Mutating a minibinder against an HPt domain

The target is an HPt domain-containing protein from a Crocinitomicaceae bacterium.

Target sequence: MSGNDQEFINEFLQLFIKNNREYLKEMNQAFELKNWAQVKFCAHKIKPSIMVIHAEALNQPILDLNEFAGKQENLEKIPSLMGLLNTKLPVIFNALKDEIK

Starting binder: SRRKALKAFKKFLSVLLEAFDAGDDDDEDDEVLDELSDFLKEFVRRYRKRLKKKGKSSKDANKQIGKAARKAFSRMAKVLAGFDDLQ

The predicted pose of the binder on its target:
């Protein structure tokens, strides 16, 4: 593997972690303020990354979070969906960080 | 499965790279790009800019980006395959 490939793999992983970690942070802040439009937006921005990495256990939770916040329905279910993301996503980010040289 | 995930990622990346070529690097917003991950768009934009600054054609740059992104995705998928609760 050329040194060029490893540098780009590092950048790919760094951008994945940075981008999604920031949206998760923004989503948590929006949730605390009950800013459901912003929760919807952040969930929408995270959703493609979950799909790309094929984290199937997170597919329905992120779709539900986006839908419930967007329609302002089933809002009582949002805390558990946020809890799941706040548990699983940092574990993913840390595991990928260990692959960065 | 990891093979299925890699196949889907390659198709997704191909769509993204074609969209950048059609957009002539003008950062045109369209709905197909809204469904793509922001990290992947930023990765492609940075890498493409870097390679074109080094004199690569758009076609050669896209080929090299695709190879690098596929390798990065495969490593990411390998790490995540160890988490049974994500499947």
């Amino acid at each position: 593997m050329s040194g060029n490939d490893q540098e780009f793999i590092n950048e790919f992983l760094q951008l994945f972690i940075k981008n999604n970690r920031e949206y998760l942070k923004e989503m948590n802040q929006a949730f605390e303020l009950k800013n459901w439009a912003q929760v919807k937006f952040c969930a929408h921005k995270i959703k493609p990354s979950i799909m790309v990495i094929h984290a199937e256990a997170l597919n329905q939770p992120i779709l539900d979070l986006n839908e419930f916040a967007g329609k302002q329905e089933n809002l009582e279910k949002i805390p558990s969906l946020m809890g799941l993301l706040n548990t699983k996503l940092p574990v993913i980010f840390n595991a990928l960080k260990d692959e960065i040289k | 499965s990891r093979r299925k995930a890699l196949k889907a990622f390659k198709k997704f990346l191909s769509v993204l790279l074609e969209a950048f070529d059609a957009g002539d690097d003008d950062d045109e917003d369209d709905e197909v790009l809204d469904e793509l991950s922001d990290f992947l768009k930023e990765f492609v934009r940075r890498y493409r800019k870097r390679l074109k600054k080094k004199g690569k054609s758009s076609k050669d740059a896209n080929k090299q980006i695709g190879k690098a992104a596929r390798k990065a995705f495969s490593r990411m998928a390998k790490v995540l395959a160890g988490f049974d609760d994500l499947q």

All structures and changes in binding here are computed predictions, not laboratory measurements.

Q: In round 1, which is predicted to bind more strongly, binder variant F39→V + R75→K or the baseline (the best design so far, here the starting one)?

A: The baseline, by far. Binder F39 lies against target F12, L15, F16, N19 and S49, and binder R75 against target I9 and E99. The variant cannot be placed reliably, so its contacts are unknown. Shrinking the ring to valine may leave a cavity, but either mutation could be responsible.

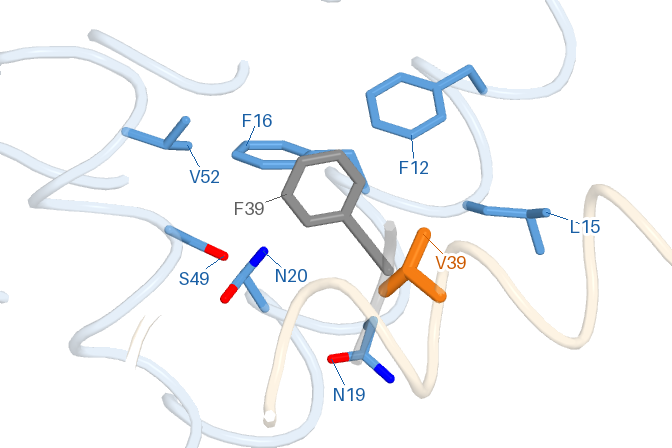
Binder F39→V near target F12, L15, F16 and N19, with the old side chain gray, the new one orange and target residues blue. Here and below, any dashes link polar atoms that lie close in one sampled model; a bond that most other predictions lack is treated as absent in the text.

Q: Is predicted binding worse or better with L40→F + F43→M?

A: Much worse. In binder helix 3, F40 still touches target F12, and M43 still meets target F8, E11, F12 and L15. However, binder S37 and D38 lose their hydrogen bonds to target S49 and Y23, suggesting that the reshaped pair disturbs how the helix sits.

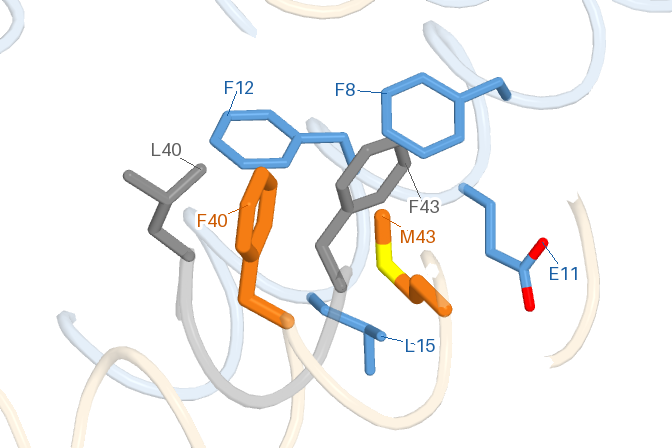
Binder L40→F + F43→M with target F8, E11, F12 and L15.

Q: How does V79→T alter the modelled interaction?

A: It leaves it about the same, and the baseline stays. Threonine resembles valine in shape, keeps this helix 4 position against target A95, L96 and E99, and adds a hydrogen bond to E99. That bond may only repay the cost of taking the hydroxyl out of water.

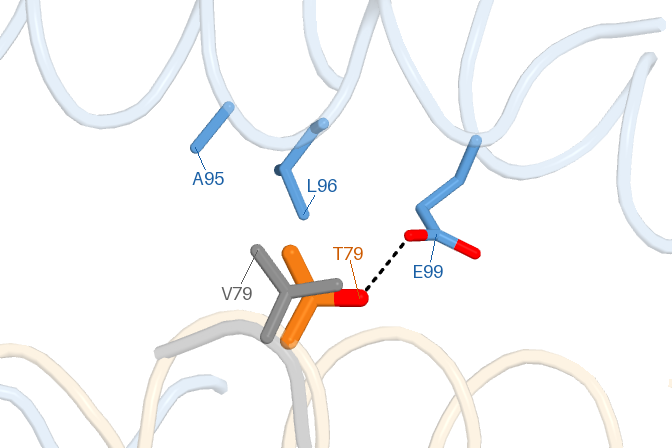
Binder V79→T with target A95, L96 and E99.

Q: Rank A5→F + L80→E against the baseline: which is expected to bind more strongly?

A: The baseline, by a wide margin. Binder A5 rests on target H54, and binder L80 on the hydrophobic target residues I53, I92 and L96. No dependable binding arrangement emerges for the variant. Burying a charge at 80 is a plausible cause, though the added bulk at 5 may contribute.

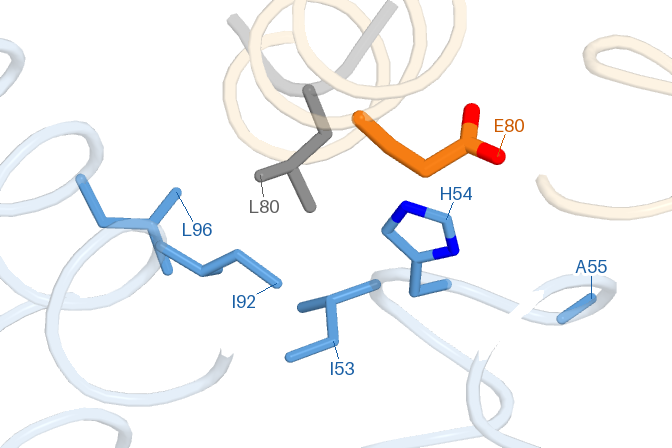
Binder L80→E near target I53, I92 and L96.

Q: Does S37→V make predicted binding worse or better?

A: Far worse. Binder S37, in the loop before helix 3, touches target P48 and hydrogen-bonds to target S49. Valine holds no lasting contact, and binder A5 and F9 lose touch with target H54 and F12, respectively. Its branched side chain may fit this loop poorly.

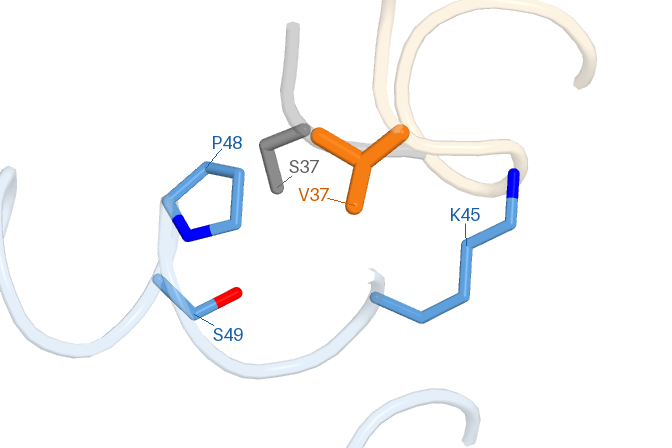
Binder S37→V with target K45, P48 and S49.

Q: What does Y47→F + A69→Y do to the computed interaction?

A: It greatly weakens it. Binder position 47 stays against target F8, while Y69 presses on target F12, which alanine only grazed. Binder F9 loses target F12 and binder A72 loses target I9. The tyrosine may crowd its neighbors, but its effect is not isolated.

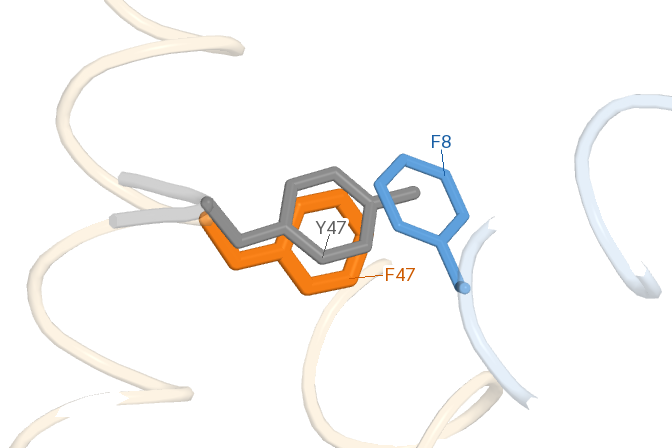
Binder Y47→F with target F8.

Q: Which should bind more strongly, F43→L or the baseline?

A: The baseline is predicted to be stronger. Leucine reaches the same target residues, F8, E11, F12 and L15, yet binder S37 lets go of target P48 and S49, and binder D38 loses its hydrogen bond to target Y23. A broad aromatic ring probably seats helix 3 better.

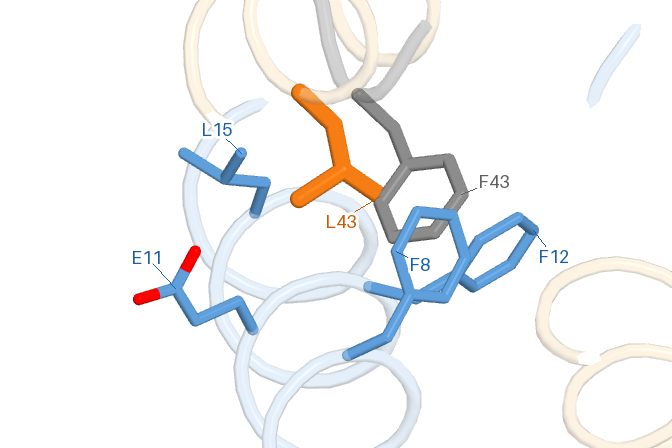
Binder F43→L with target F8, E11, F12 and L15.

Q: Is modelled binding worse or better with D38→V + E42→Y?

A: Much worse. Binder D38 has a hydrogen bond to target Y23 and a salt bridge to target K45, while binder E42 lies on target L15. Neither replacement stays in contact with the target. Larger hydrophobic groups may suit this partly polar edge poorly, though the two effects cannot be separated.

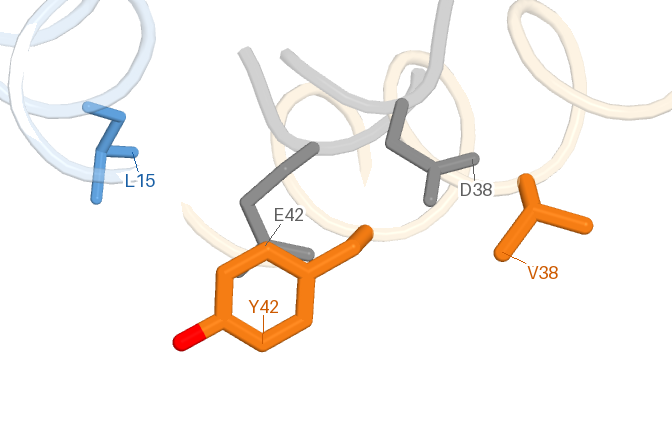
Binder D38→V + E42→Y with target L15, the old binder overlaid on the new pose.

Q: How does Y47→N change the predicted interaction?

A: It strengthens it, and this variant becomes the baseline. Asparagine keeps tyrosine's contact with target F8 and adds a hydrogen bond to target E11. A short, neutral amide seems well matched to a spot where a ring and a carboxylate lie side by side.

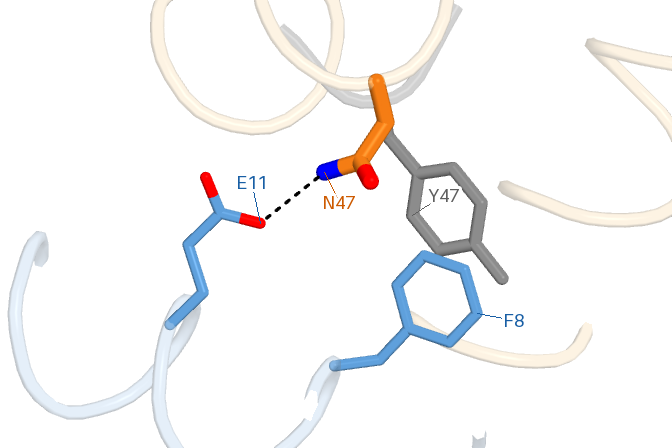
Binder Y47→N with target F8 and E11.

Q: Compare A72→M with the baseline: which has the stronger predicted binding?

A: The baseline. Like alanine, methionine touches target I9 and F12, but binder K71 and R75 lose their packing against target D5 and I9, and binder F9 loses target F12. The longer side chain may prop helix 4 away from the target.

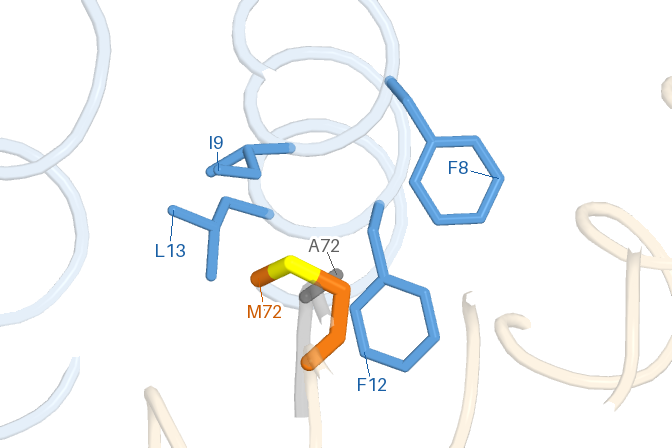
Binder A72→M with target F8, I9, F12 and L13.

Q: Is binding expected to be worse or better with R2→S + V79→E?

A: Neither, so the baseline stands. Binder R2 only brushes target H54, and serine makes no regular contact. Binder E79 gives up target A95 and L96 and sits beside the like-charged target E99. These contacts look unfavorable and do not explain the tie.

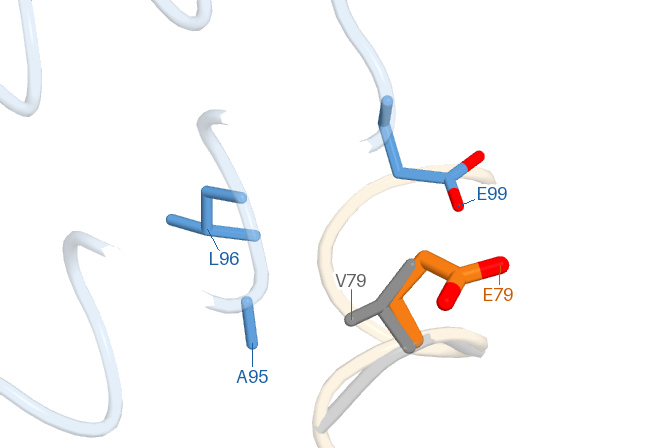
Binder V79→E with target A95, L96 and E99.

Q: How does F43→W + L86→I affect the modelled interaction?

A: Hardly at all, and neither mutation is kept. Binder W43 retains the phenylalanine's contacts and adds a hydrogen bond to the backbone of target F8. In the binder's tail, I86 touches target K88, abandoning leucine's packing on target A55, L58 and I92 and its backbone bonds to E56 and A57. A gain may be offsetting a loss.

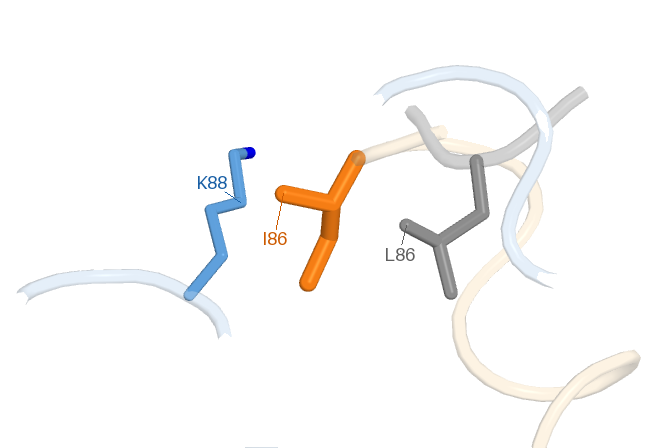
Binder L86→I with target K88, the old binder overlaid on the new pose.

Q: Which is predicted to bind more strongly, N47→D + Q64→E or the baseline?

A: The baseline, by far. Binder D47 loses the contact with target F8 and replaces the hydrogen bond to target E11 with an encounter between negative charges. Binder position 64 goes from no stable contact to skimming target F8. Repulsion at 47 is the likelier cause, although both mutations add charge.

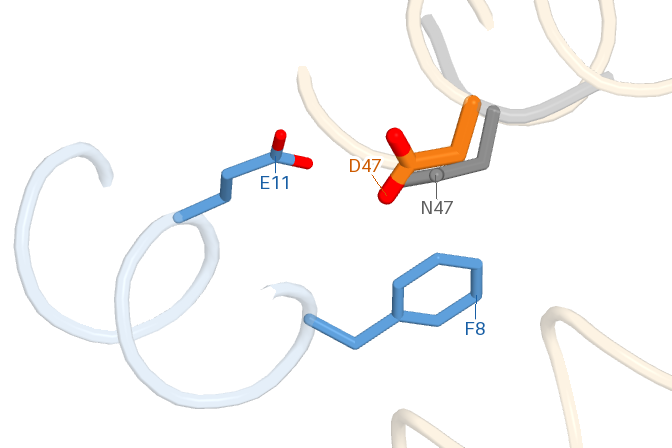
Binder N47→D with target F8 and E11.

Q: Is computed binding worse or better with S37→P + A72→G?

A: Better, and both mutations enter the baseline. Binder P37 keeps the contact with target P48 without the hydrogen bond to target S49, so losing that bond alone is unlikely to explain the valine result. Binder G72 only grazes target I9, F12 and L13, where alanine rested on I9 and F12. Binder F12 now reaches target P48 and M51. Proline may stiffen the loop and glycine may allow a closer fit, but neither is tested alone.

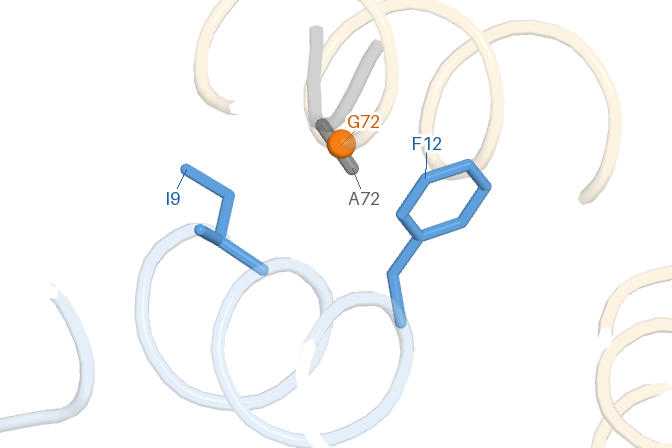
Binder A72→G with target I9 and F12.

Q: What effect does D38→S have on the predicted interaction?

A: Essentially none, and D38 stays. Serine gives up the hydrogen bond to target Y23 and the salt bridge to target K45, only lightly touching them and target N19. Those bonds seem dispensable, so their loss alone probably does not account for the D38→V + E42→Y result.

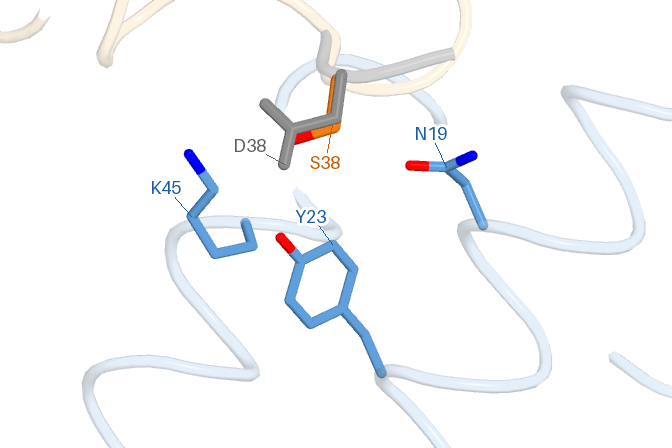
Binder D38→S with target N19, Y23 and K45.

Q: Rank F39→Q + R50→K against the baseline: which looks stronger in the prediction?

A: The baseline. Binder K50 preserves the salt bridge to target E11. Binder Q39 keeps target L15, F16 and N19 and hydrogen-bonds to target S49, but loses target F12, while binder F12 loses target P48 and M51. The missing ring is the more probable cause, consistent with the F39→V round.

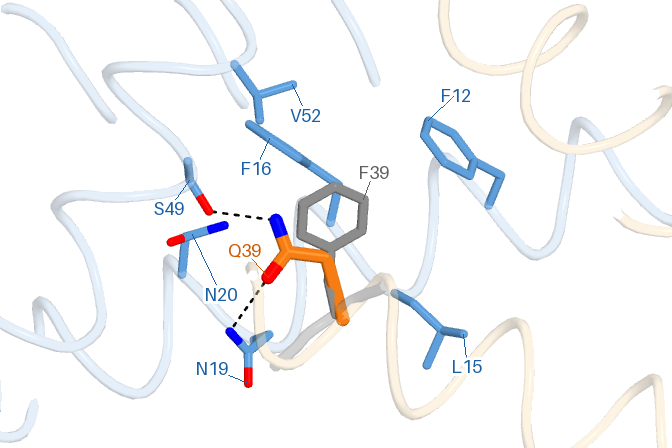
Binder F39→Q with target F12, L15, F16, N19 and S49.

Q: Does S1→K + E42→R leave predicted binding worse or better?

A: Worse. Binder K1 touches target H54 but loses serine's backbone hydrogen bond to it, and the bonds to H54 from binder R2 and Q87 also disappear. Binder R42 still lies on target L15 but brings positive charge near target K18. Either change could cost affinity.

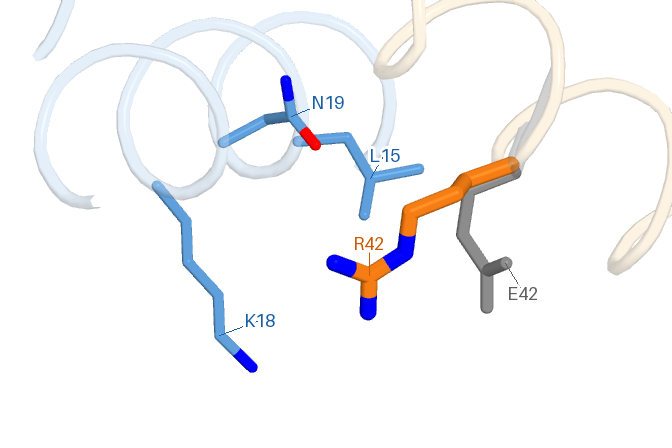
Binder E42→R with target L15, K18 and N19.

Q: How does A68→L alter the computed interaction?

A: It makes no real difference and is not adopted. Leucine keeps alanine's contact with target F8 and extends to target D5, while binder R2 loses its backbone hydrogen bond to target H54. There appears to be room here, but no reward for filling it.

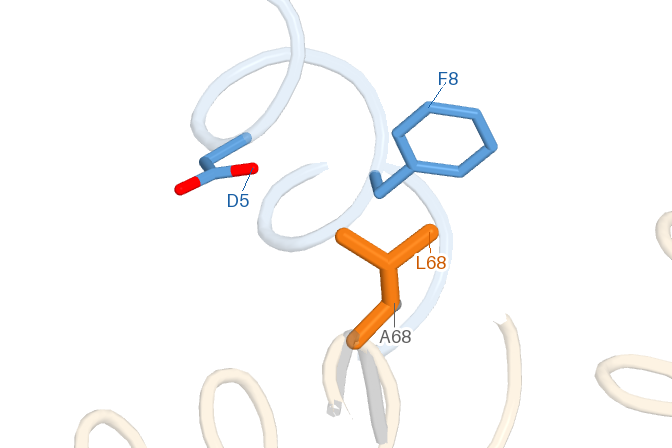
Binder A68→L with target D5 and F8.

The best design overall carries S37→P + Y47→N + A72→G. It has a confidently modelled interface and is predicted to bind far better than the starting binder.

Final binder: SRRKALKAFKKFLSVLLEAFDAGDDDDEDDEVLDELPDFLKEFVRRNRKRLKKKGKSSKDANKQIGKAARKGFSRMAKVLAGFDDLQ

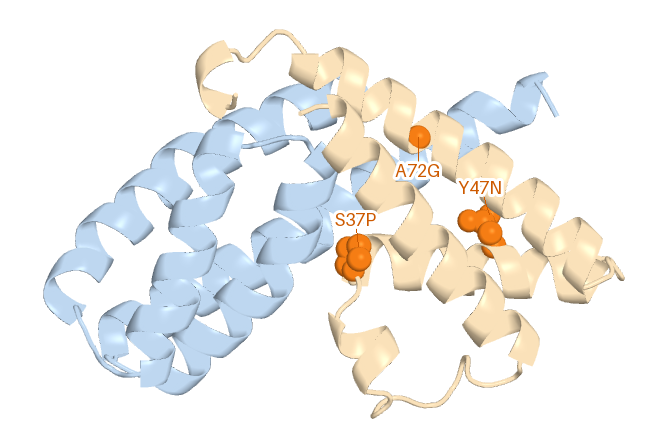
The final complex, with the target pale blue, the binder pale orange and the side chains that differ from the start as orange spheres.

The predictions favor a hydrophobic center, with aromatic rings at binder 39 and 43 covering the target patch of F8, F12, L15 and F16. Binder M76 and L80 extend this surface toward target I53, I92 and L96, although M76 is never varied and L80 changes only in a pair. Around that center, they favor a neutral hydrogen-bond donor at binder 47 facing target E11, which also forms salt bridges with binder R46 and R50. They also favor proline at binder 37, against target P48, together with glycine at 72.

Binder 38, 68 and 79 tolerate the single substitutions tried with no predicted gain. The predictions argue against smaller or nonaromatic residues at binder 39 and 43, valine at 37 and bulk at 72. Less firmly, because the evidence comes from paired mutations, they discourage negative charge at binder 47 or 80 and positive charge at 42, beside target K18.